A glutamate on an acidic loop stands out at this site on a putative gamma-glutamylcyclotransferase from a Verrucomicrobiales bacterium: both chains of an antibody Fv converge on it. None of these antibodies has been made or tested, so all structures and binding effects are predictions.

Target: MSCTSEDWTIGIKIARQPYKMNLFIYGTLMVPKIWDTVTLCPDPVSIPGELFHHRIQRVKHGDFPAIVADPDSPSPIPGLVIQNVSVAALDRLDQYEDEFYERVSVSIITEKSTIEAQVYRVPLELANEILSTDLWSLEWFEEEALERYWNRLFA

Starting antibody: VH: QVQLQESGPGLVKPSQTLSLSCTVSGGSVSSFFYLWSWIRQYPGKGLEWIGYIFSGGKTNYNPSLKSRITISQHTSENQFSLKLNSVTVADTAVYYCARQPTGKPIGGAIDIWGQGTMVTVSS VL: QSVLTQPPSASGSPGQSVTISCTGTSSDVIIFNDMSWYQHHPGKAPKLIISENNKRPSGVPDRFSGSKSGNTASLTVSGLQAEDEAEYYCSSRGGGKQLVFGGGTKLTVL

The predicted pose of the binder on its target:
Amino acid sequence: MSCTSEDWTIGIKIARQPYKMNLFIYGTLMVPKIWDTVTLCPDPVSIPGELFHHRIQRVKHGDFPAIVADPDSPSPIPGLVIQNVSVAALDRLDQYEDEFYERVSVSIITEKSTIEAQVYRVPLELANEILSTDLWSLEWFEEEALERYWNRLFA
Amino acid sequence: QVQLQESGPGLVKPSQTLSLSCTVSGGSVSSFFYLWSWIRQYPGKGLEWIGYIFSGGKTNYNPSLKSRITISQHTSENQFSLKLNSVTVADTAVYYCARQPTGKPIGGAIDIWGQGTMVTVSS
Amino acid sequence: QSVLTQPPSASGSPGQSVTISCTGTSSDVIIFNDMSWYQHHPGKAPKLIISENNKRPSGVPDRFSGSKSGNTASLTVSGLQAEDEAEYYCSSRGGGKQLVFGGGTKLTVL
Repeated sequence: MSCTSEDWTIGIKIARQPYKMNLFIYGTLMVPKIWDTVTLCPDPVSIPGELFHHRIQRVKHGDFPAIVADPDSPSPIPGLVIQNVSVAALDRLDQYEDEFYERVSVSIITEKSTIEAQVYRVPLELANEILSTDLWSLEWFEEEALERYWNRLFA
Repeated sequence: QVQLQESGPGLVKPSQTLSLSCTVSGGSVSSFFYLWSWIRQYPGKGLEWIGYIFSGGKTNYNPSLKSRITISQHTSENQFSLKLNSVTVADTAVYYCARQPTGKPIGGAIDIWGQGTMVTVSS
Repeated sequence: QSVLTQPPSASGSPGQSVTISCTGTSSDVIIFNDMSWYQHHPGKAPKLIISENNKRPSGVPDRFSGSKSGNTASLTVSGLQAEDEAEYYCSSRGGGKQLVFGGGTKLTVL
């Protein structure tokens, strides 16, 4: 199953497979070895971007974050737009993400343009049940939690 | 402390629908940190996962049973239920309800089992 | 197609150690490090004794230990006691977020 290939048949490009999509990542998948292991698609094409009108917090009882829609949030959420995510990679990502996430379309602001992407977020009506008041950062995760998270899930 | 208790008839005739309930005490069936599962054990044989329900009505079923299963959540009674249609003698088993924590990724561990209820399918 | 394979039986004398293996054959198991073990005495509910390959829940004696190497998980029961006679099941996540059980191992204390 190819991560980035197009399917050409009869000398024309046809949609023999589902269209590839853009995914905005902001959490544990920002760590390359986690992305590679989950998707089996290393070194993806990515663009830095920001997601507005959302807030990010640590999930209760976990080392990982979630986001929720928040029109009044003063700060954007930094992350990466991963381009051309295959159907196979998306299936593995859906298996990786918890049942309380929804995958929805959002607009991501990048240096050059606005890019439409999908994102895993918690539905607003579930936020108080799922999110703690603790902050989550990639720096904290890499320094303080990554080894135990990796060993729990993959080692 | 959370406890799970199965209830339902112990005897069901072939071709009928098996209906079981699981009552949750000491916790909430609507918690978003748990999956609520059904597992069965054939006489003298191993365990088979039937399926689970997550709060909000999301379900996931064993593909071999999917066409005959309905798992439902009953939040006002703090219960979840199993219906298995068109039963045969092969559906004779001890049926367990169970709790599975969510987490990233969803793990396989059941941390709380019900006591089990024997269901016999016989004419 | 994904299968967790256990030996159908194992035995040991009191005080000895017994190891029960559980081997997966599907690449779907490789994504997640999530092997668990259940002890089942007939007529009672199964009991979780190991989760996440090697974690012991509160109340489980430390003579139970788990490990995993590649696609093979192991449950070790040291200092074997009469009450350890039971059926033991490994379990892991399968494709499509399914829960998969091994066939079970009947442990006999001689």

Numbering is sequential along each chain. Antibody residues are marked heavy or light, and all others belong to the target. Each step modifies the running best, initially the starting antibody.

Problem: Heavy Lys58, in CDR-H2, forms a salt bridge with that glutamate, target Glu99, and hydrogen-bonds to its backbone. What does heavy Lys58Tyr do?

Solution: Predicted affinity decreases, so lysine stays. The complex cannot be modelled reliably, but tyrosine lacks the charged amine that probably suits this acidic loop.

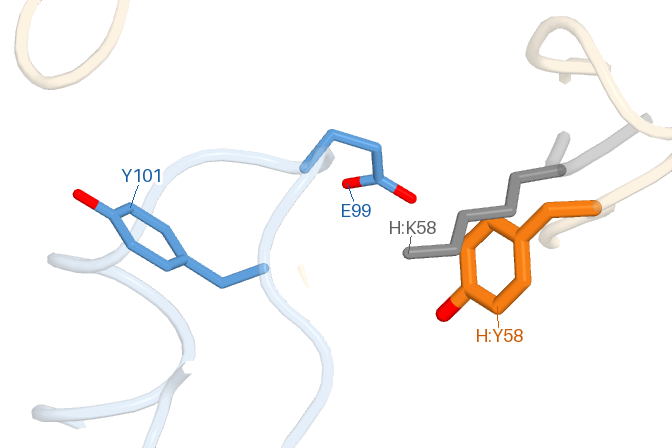
Heavy Lys58Tyr, with the old side chain gray, the new one orange, and target Glu99 and Tyr101 blue. Only one of the repeated predictions is pictured each time, with dashes for its possible hydrogen bonds; only those that persist from model to model count as bonds in the text.

Problem: Heavy Phe54, also in CDR-H2, rests against target Glu99 and Phe100. How does heavy Phe54Asn fare?

Solution: The variant is predicted to bind more weakly and is dropped. Its placement is uncertain, though a small amide plausibly cannot replace a broad aromatic face.

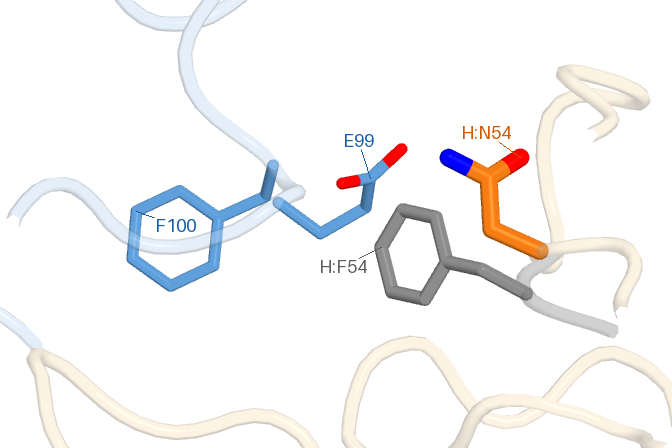
Heavy Phe54Asn beside target Glu99 and Phe100.

Problem: Heavy Lys58Leu puts a branched hydrocarbon where lysine pairs with target Glu99. What follows?

Solution: This is predicted to impair binding, and lysine remains. No dependable structure emerges, but the leucine and tyrosine results both suggest a need for lysine's long, flexible hydrogen-bond donor.

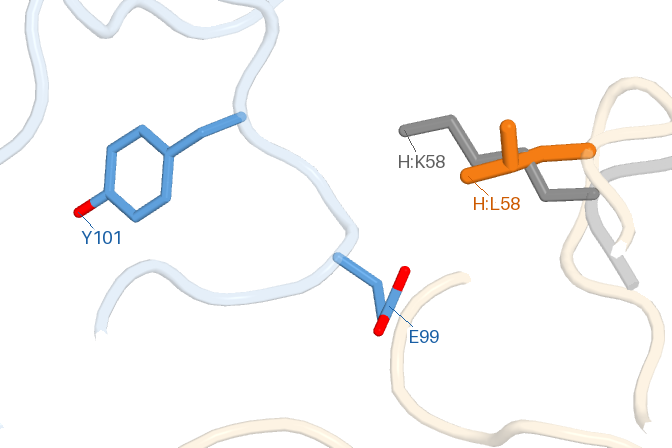
Heavy Lys58Leu near target Glu99 and Tyr101.

Problem: Light Asn33, in CDR-L1, hydrogen-bonds to the backbone of target Asn151, Leu153 and Ala155, and touches Leu153 and Phe154. Does light Asn33Asp matter?

Solution: Predicted affinity decreases, so asparagine stays. The new contacts are unclear. Aspartate has a similar shape, but its side chain cannot donate hydrogen bonds to backbone carbonyls, a likely cost here.

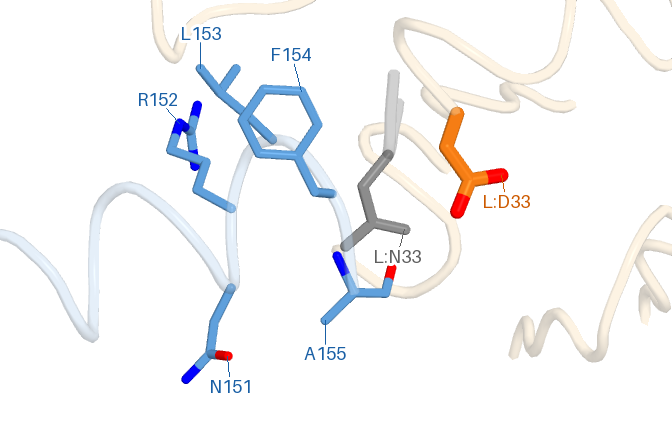
Light Asn33Asp with target residues Asn151 through Ala155.

Problem: Light Phe32, in CDR-L1, leans on target Tyr96. What comes of light Phe32Asp?

Solution: Weaker binding is predicted, and the substitution is discarded. Without a trustworthy structure, one can only infer that a short, charged group sits poorly against an aromatic surface.

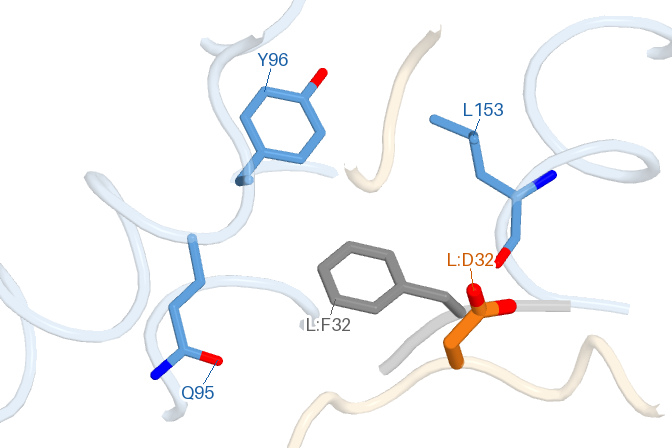
Light Phe32Asp near target Gln95, Tyr96 and Leu153.

Problem: Light Phe32Tyr adds a hydroxyl to the same ring beside target Tyr96. What is the effect?

Solution: Predicted affinity increases greatly, making this the running best. Tyrosine keeps Tyr96 and also reaches target Phe154, while contacts with target Lys60 and Arg92 lapse elsewhere. Bridging these aromatic residues may explain the gain, since the hydroxyl shows no hydrogen bond to the target.

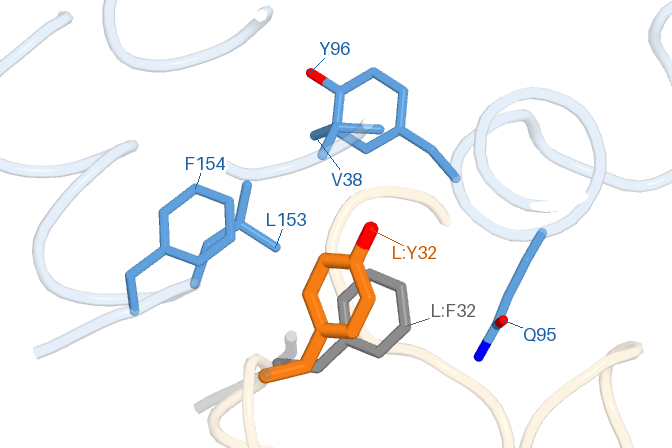
Light Phe32Tyr among target Val38, Tyr96, Leu153 and Phe154.

Problem: In CDR-H3, the backbone of heavy Gly103 bonds to target Asp98, and heavy Pro105 touches Leu153. Light Tyr32 spans Tyr96 and Phe154. What about heavy Gly103Ala + heavy Pro105Gly + light Tyr32Phe?

Solution: The combination is predicted to bind more tightly and becomes the running best. Heavy Ala103 lies against Asp98 and adds a backbone hydrogen bond to Glu99, while the heavy Gly105 backbone bonds to Arg152. Light Phe32 meets Tyr96 and Leu153, and heavy Lys58 loses its salt bridge. Because the light chain is back to its starting sequence, the heavy pair accounts for the gain over the start, perhaps by reseating the loop. Neither is tested alone.

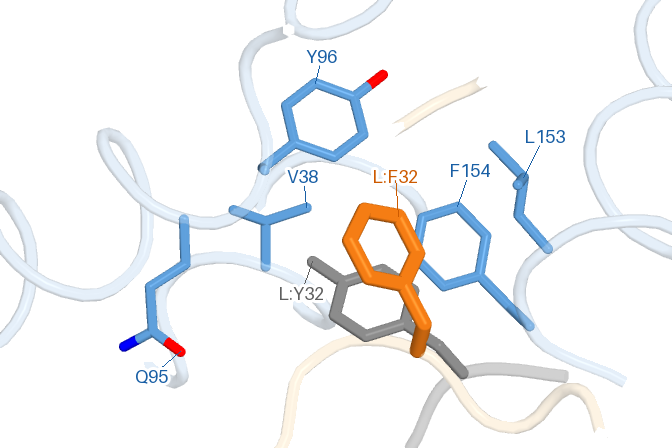
Light Tyr32Phe among target Val38, Tyr96, Leu153 and Phe154.

Problem: Heavy Phe54 still covers target Glu99 and Phe100. How does a positive charge, heavy Phe54Lys, compare?

Solution: Predicted affinity decreases sharply, so the ring stays. Lysine touches Glu99 and bonds to its backbone but loses Phe100, and heavy Lys58 gives up its bonds to the target backbone. Complementary charge apparently cannot replace aromatic packing here.

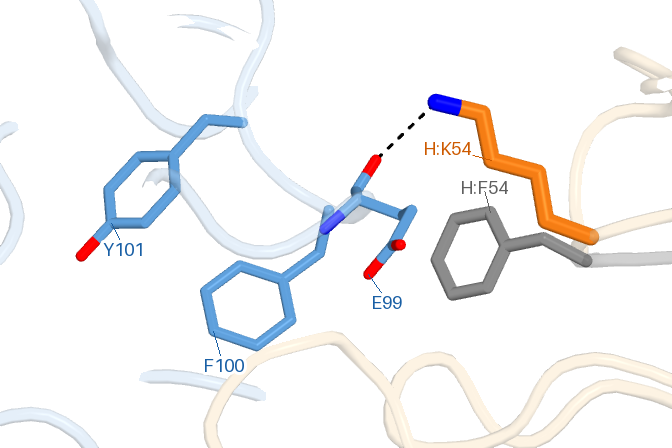
Heavy Phe54Lys beside target Glu99, Phe100 and Tyr101.

Problem: Heavy Phe32, in CDR-H1, contacts target Leu126, Glu129 and Ile130, and its backbone bonds to Glu129. What does heavy Phe32Ala change?

Solution: It is predicted to improve binding and is carried forward. Alanine retains Leu126, Ile130 and the backbone bond, while light Val29 gains contact with target Leu40. A methyl group may fit this helix more comfortably than a ring.

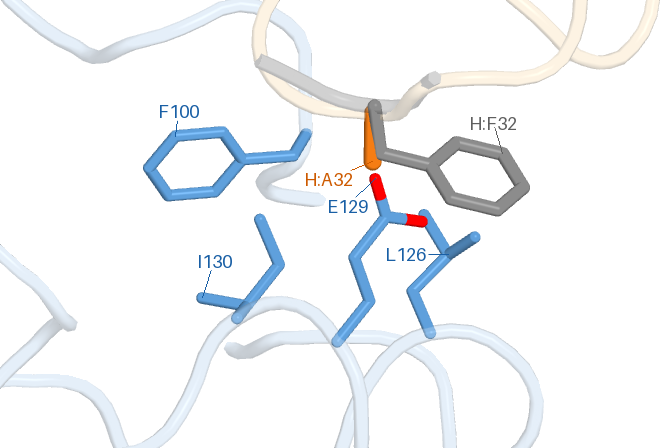
Heavy Phe32Ala with target Phe100, Leu126, Glu129 and Ile130.

Problem: Heavy Ala32 sits against target Leu126 and Ile130. Heavy Lys104 lies among Phe64, Tyr96, Tyr149 and Leu153, forming salt bridges with Glu97 and Asp98, and light Asp34 grazes Arg152. How does heavy Ala32Ser + heavy Lys104Gln + light Asp34Leu perform?

Solution: This variant is predicted to bind more weakly and is set aside. Serine hydrogen-bonds to Glu129 and leucine meets Leu153. Glutamine bonds to Tyr149 and the Tyr96 backbone but forms no salt bridge. The lost charge is a plausible cause, though the substitutions cannot be separated.

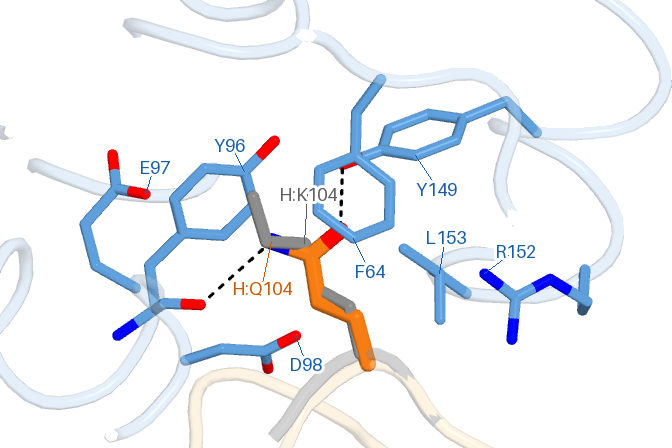
Heavy Lys104Gln among target Phe64, Tyr96, Glu97, Asp98 and Tyr149.

Problem: Light Gly96, in CDR-L3, hydrogen-bonds through its backbone to target Gln95. What happens with light Gly96Thr?

Solution: Predicted affinity is about the same, and glycine stays. Threonine only brushes Gln95, suggesting that the hydrogen bond contributes little.

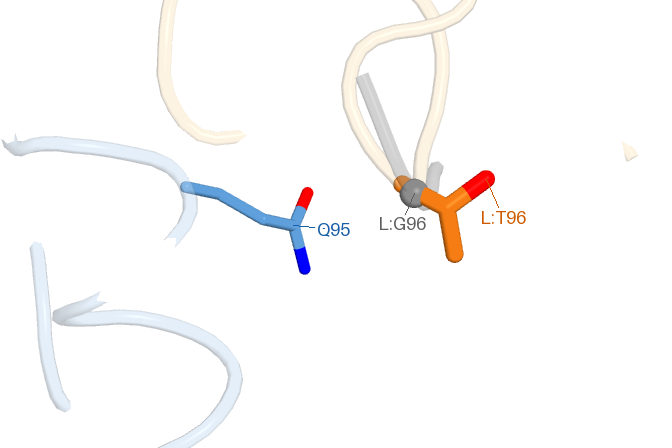
Light Gly96Thr beside target Gln95.

Problem: Heavy Gly105 meets target Arg152 through a backbone hydrogen bond. What does heavy Gly105Asp bring?

Solution: Predicted binding hardly moves, so the running best stands. Aspartate keeps that bond, forms a salt bridge with Arg152, bonds to the Asp63 backbone and touches Gly62, Phe64, Tyr149 and Leu153. Repulsion from Asp63 and the cost of shedding water may cancel these gains.

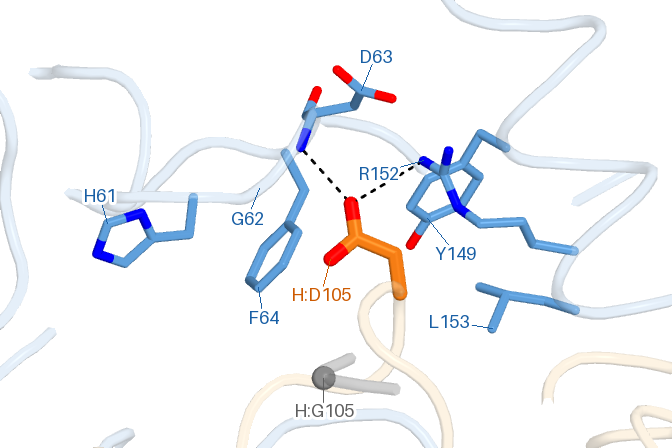
Heavy Gly105Asp near target Asp63, Phe64, Tyr149 and Arg152, with the old binder laid onto the new pose.

Problem: Heavy Ala32 touches target Leu126 and Ile130, heavy Lys104 pairs with Glu97 and Asp98, and light Asn33 bonds to the backbone of Leu153 and Phe154. What results from heavy Ala32Tyr + heavy Lys104Phe + light Asn33Leu?

Solution: Together they are predicted to impair binding severely, and none is kept. Tyrosine contacts Leu126 and Glu129 without the backbone bond. Phenylalanine keeps Phe64 but has no salt bridges, and leucine merely skims Leu153. The lost polar contacts probably matter, but no single substitution can be blamed.

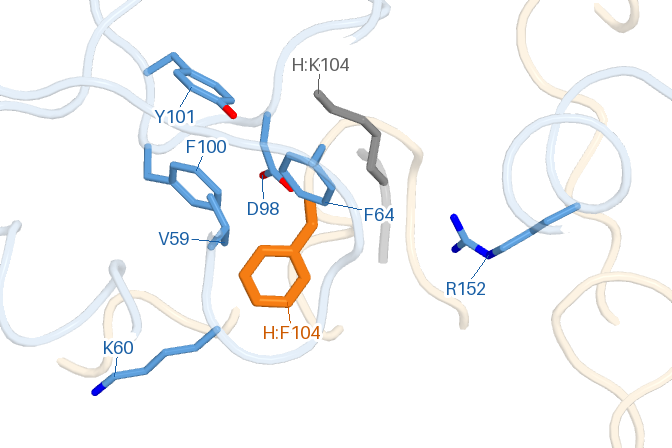
Heavy Lys104Phe among target Phe64, Asp98, Phe100, Tyr101 and Arg152.

Problem: Light Phe32 rests on target Tyr96 and Leu153. How does the flexible chain of light Phe32Met compare?

Solution: The variant is predicted to bind about as tightly, and phenylalanine remains. Methionine shifts to Phe154, while light Ile30 picks up Arg92 and Gln95. Hydrophobic bulk seems sufficient here, even without a ring.

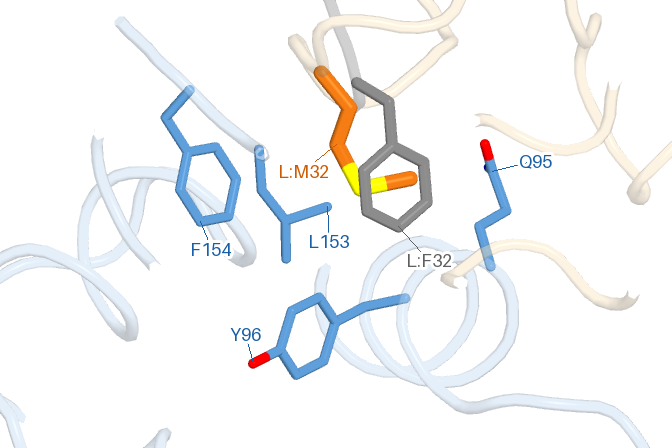
Light Phe32Met near target Gln95, Tyr96, Leu153 and Phe154.

Problem: Heavy Phe54Tyr adds a hydroxyl to the ring lying on target Glu99 and Phe100. Does the prediction shift?

Solution: Predicted affinity stays roughly level, leaving the running best in place. Tyrosine keeps the same partners, which, alongside the asparagine and lysine results, points to the ring as the useful feature.

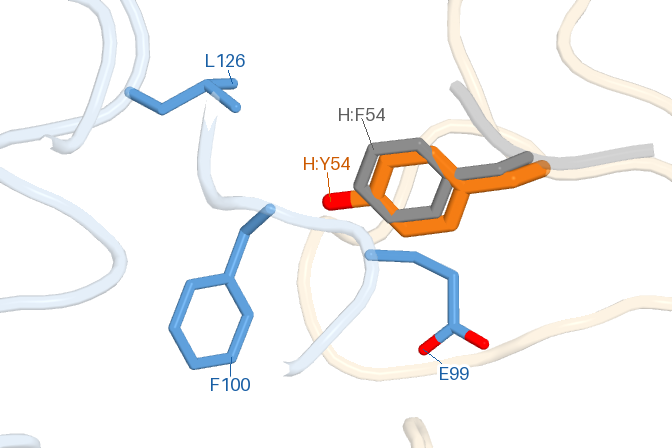
Heavy Phe54Tyr with target Glu99, Phe100 and Leu126.

Problem: Light Ile31, in CDR-L1, contacts target Arg92, Gln95 and Tyr96. What does light Ile31Arg do?

Solution: Little change in binding is predicted, so isoleucine stays. Arginine hydrogen-bonds to the backbone of target Thr37 and Val38, but lost packing and the like charge of nearby Arg92 may offset that.

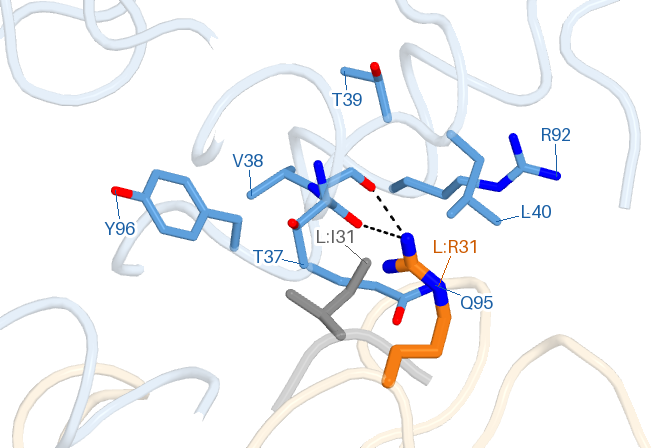
Light Ile31Arg among target Thr37, Val38, Arg92, Gln95 and Tyr96.

The best design overall carries heavy Phe32Ala + heavy Gly103Ala + heavy Pro105Gly and is predicted to bind far more tightly than the start, with a confidently modelled interface.

Final antibody: VH: QVQLQESGPGLVKPSQTLSLSCTVSGGSVSSAFYLWSWIRQYPGKGLEWIGYIFSGGKTNYNPSLKSRITISQHTSENQFSLKLNSVTVADTAVYYCARQPTAKGIGGAIDIWGQGTMVTVSS VL: QSVLTQPPSASGSPGQSVTISCTGTSSDVIIFNDMSWYQHHPGKAPKLIISENNKRPSGVPDRFSGSKSGNTASLTVSGLQAEDEAEYYCSSRGGGKQLVFGGGTKLTVL

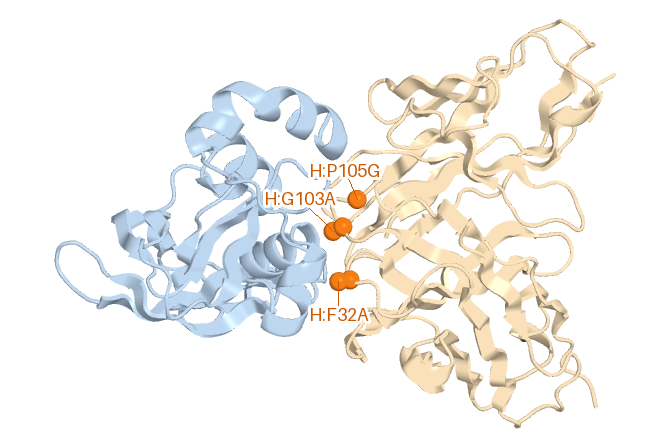
The final complex, with the target pale blue, the binder pale orange and side chains that differ from the start as orange spheres.

The predictions favor a binder that surrounds the target loop from Glu97 to Tyr101 with lysines at heavy 58, heavy 104 and light 97, and an aromatic ring at heavy 54. The evidence is direct for heavy 54 and 58, whereas heavy 104 changes only in combinations and light 97 is never varied. Near the end of the target chain, they favor a hydrogen-bond donor such as asparagine at light 33 and a large, mostly hydrophobic residue at light 32, where tyrosine excels with the starting CDR-H3. Small residues suit other positions: alanine at heavy 32, and alanine with glycine at heavy 103 and 105.

They argue against aspartate at light 32 or 33, removing the ring at heavy 54, and replacing heavy Lys58 with leucine or tyrosine. New charges placed beside like charges on the target bring no predicted gain, even when they add hydrogen bonds.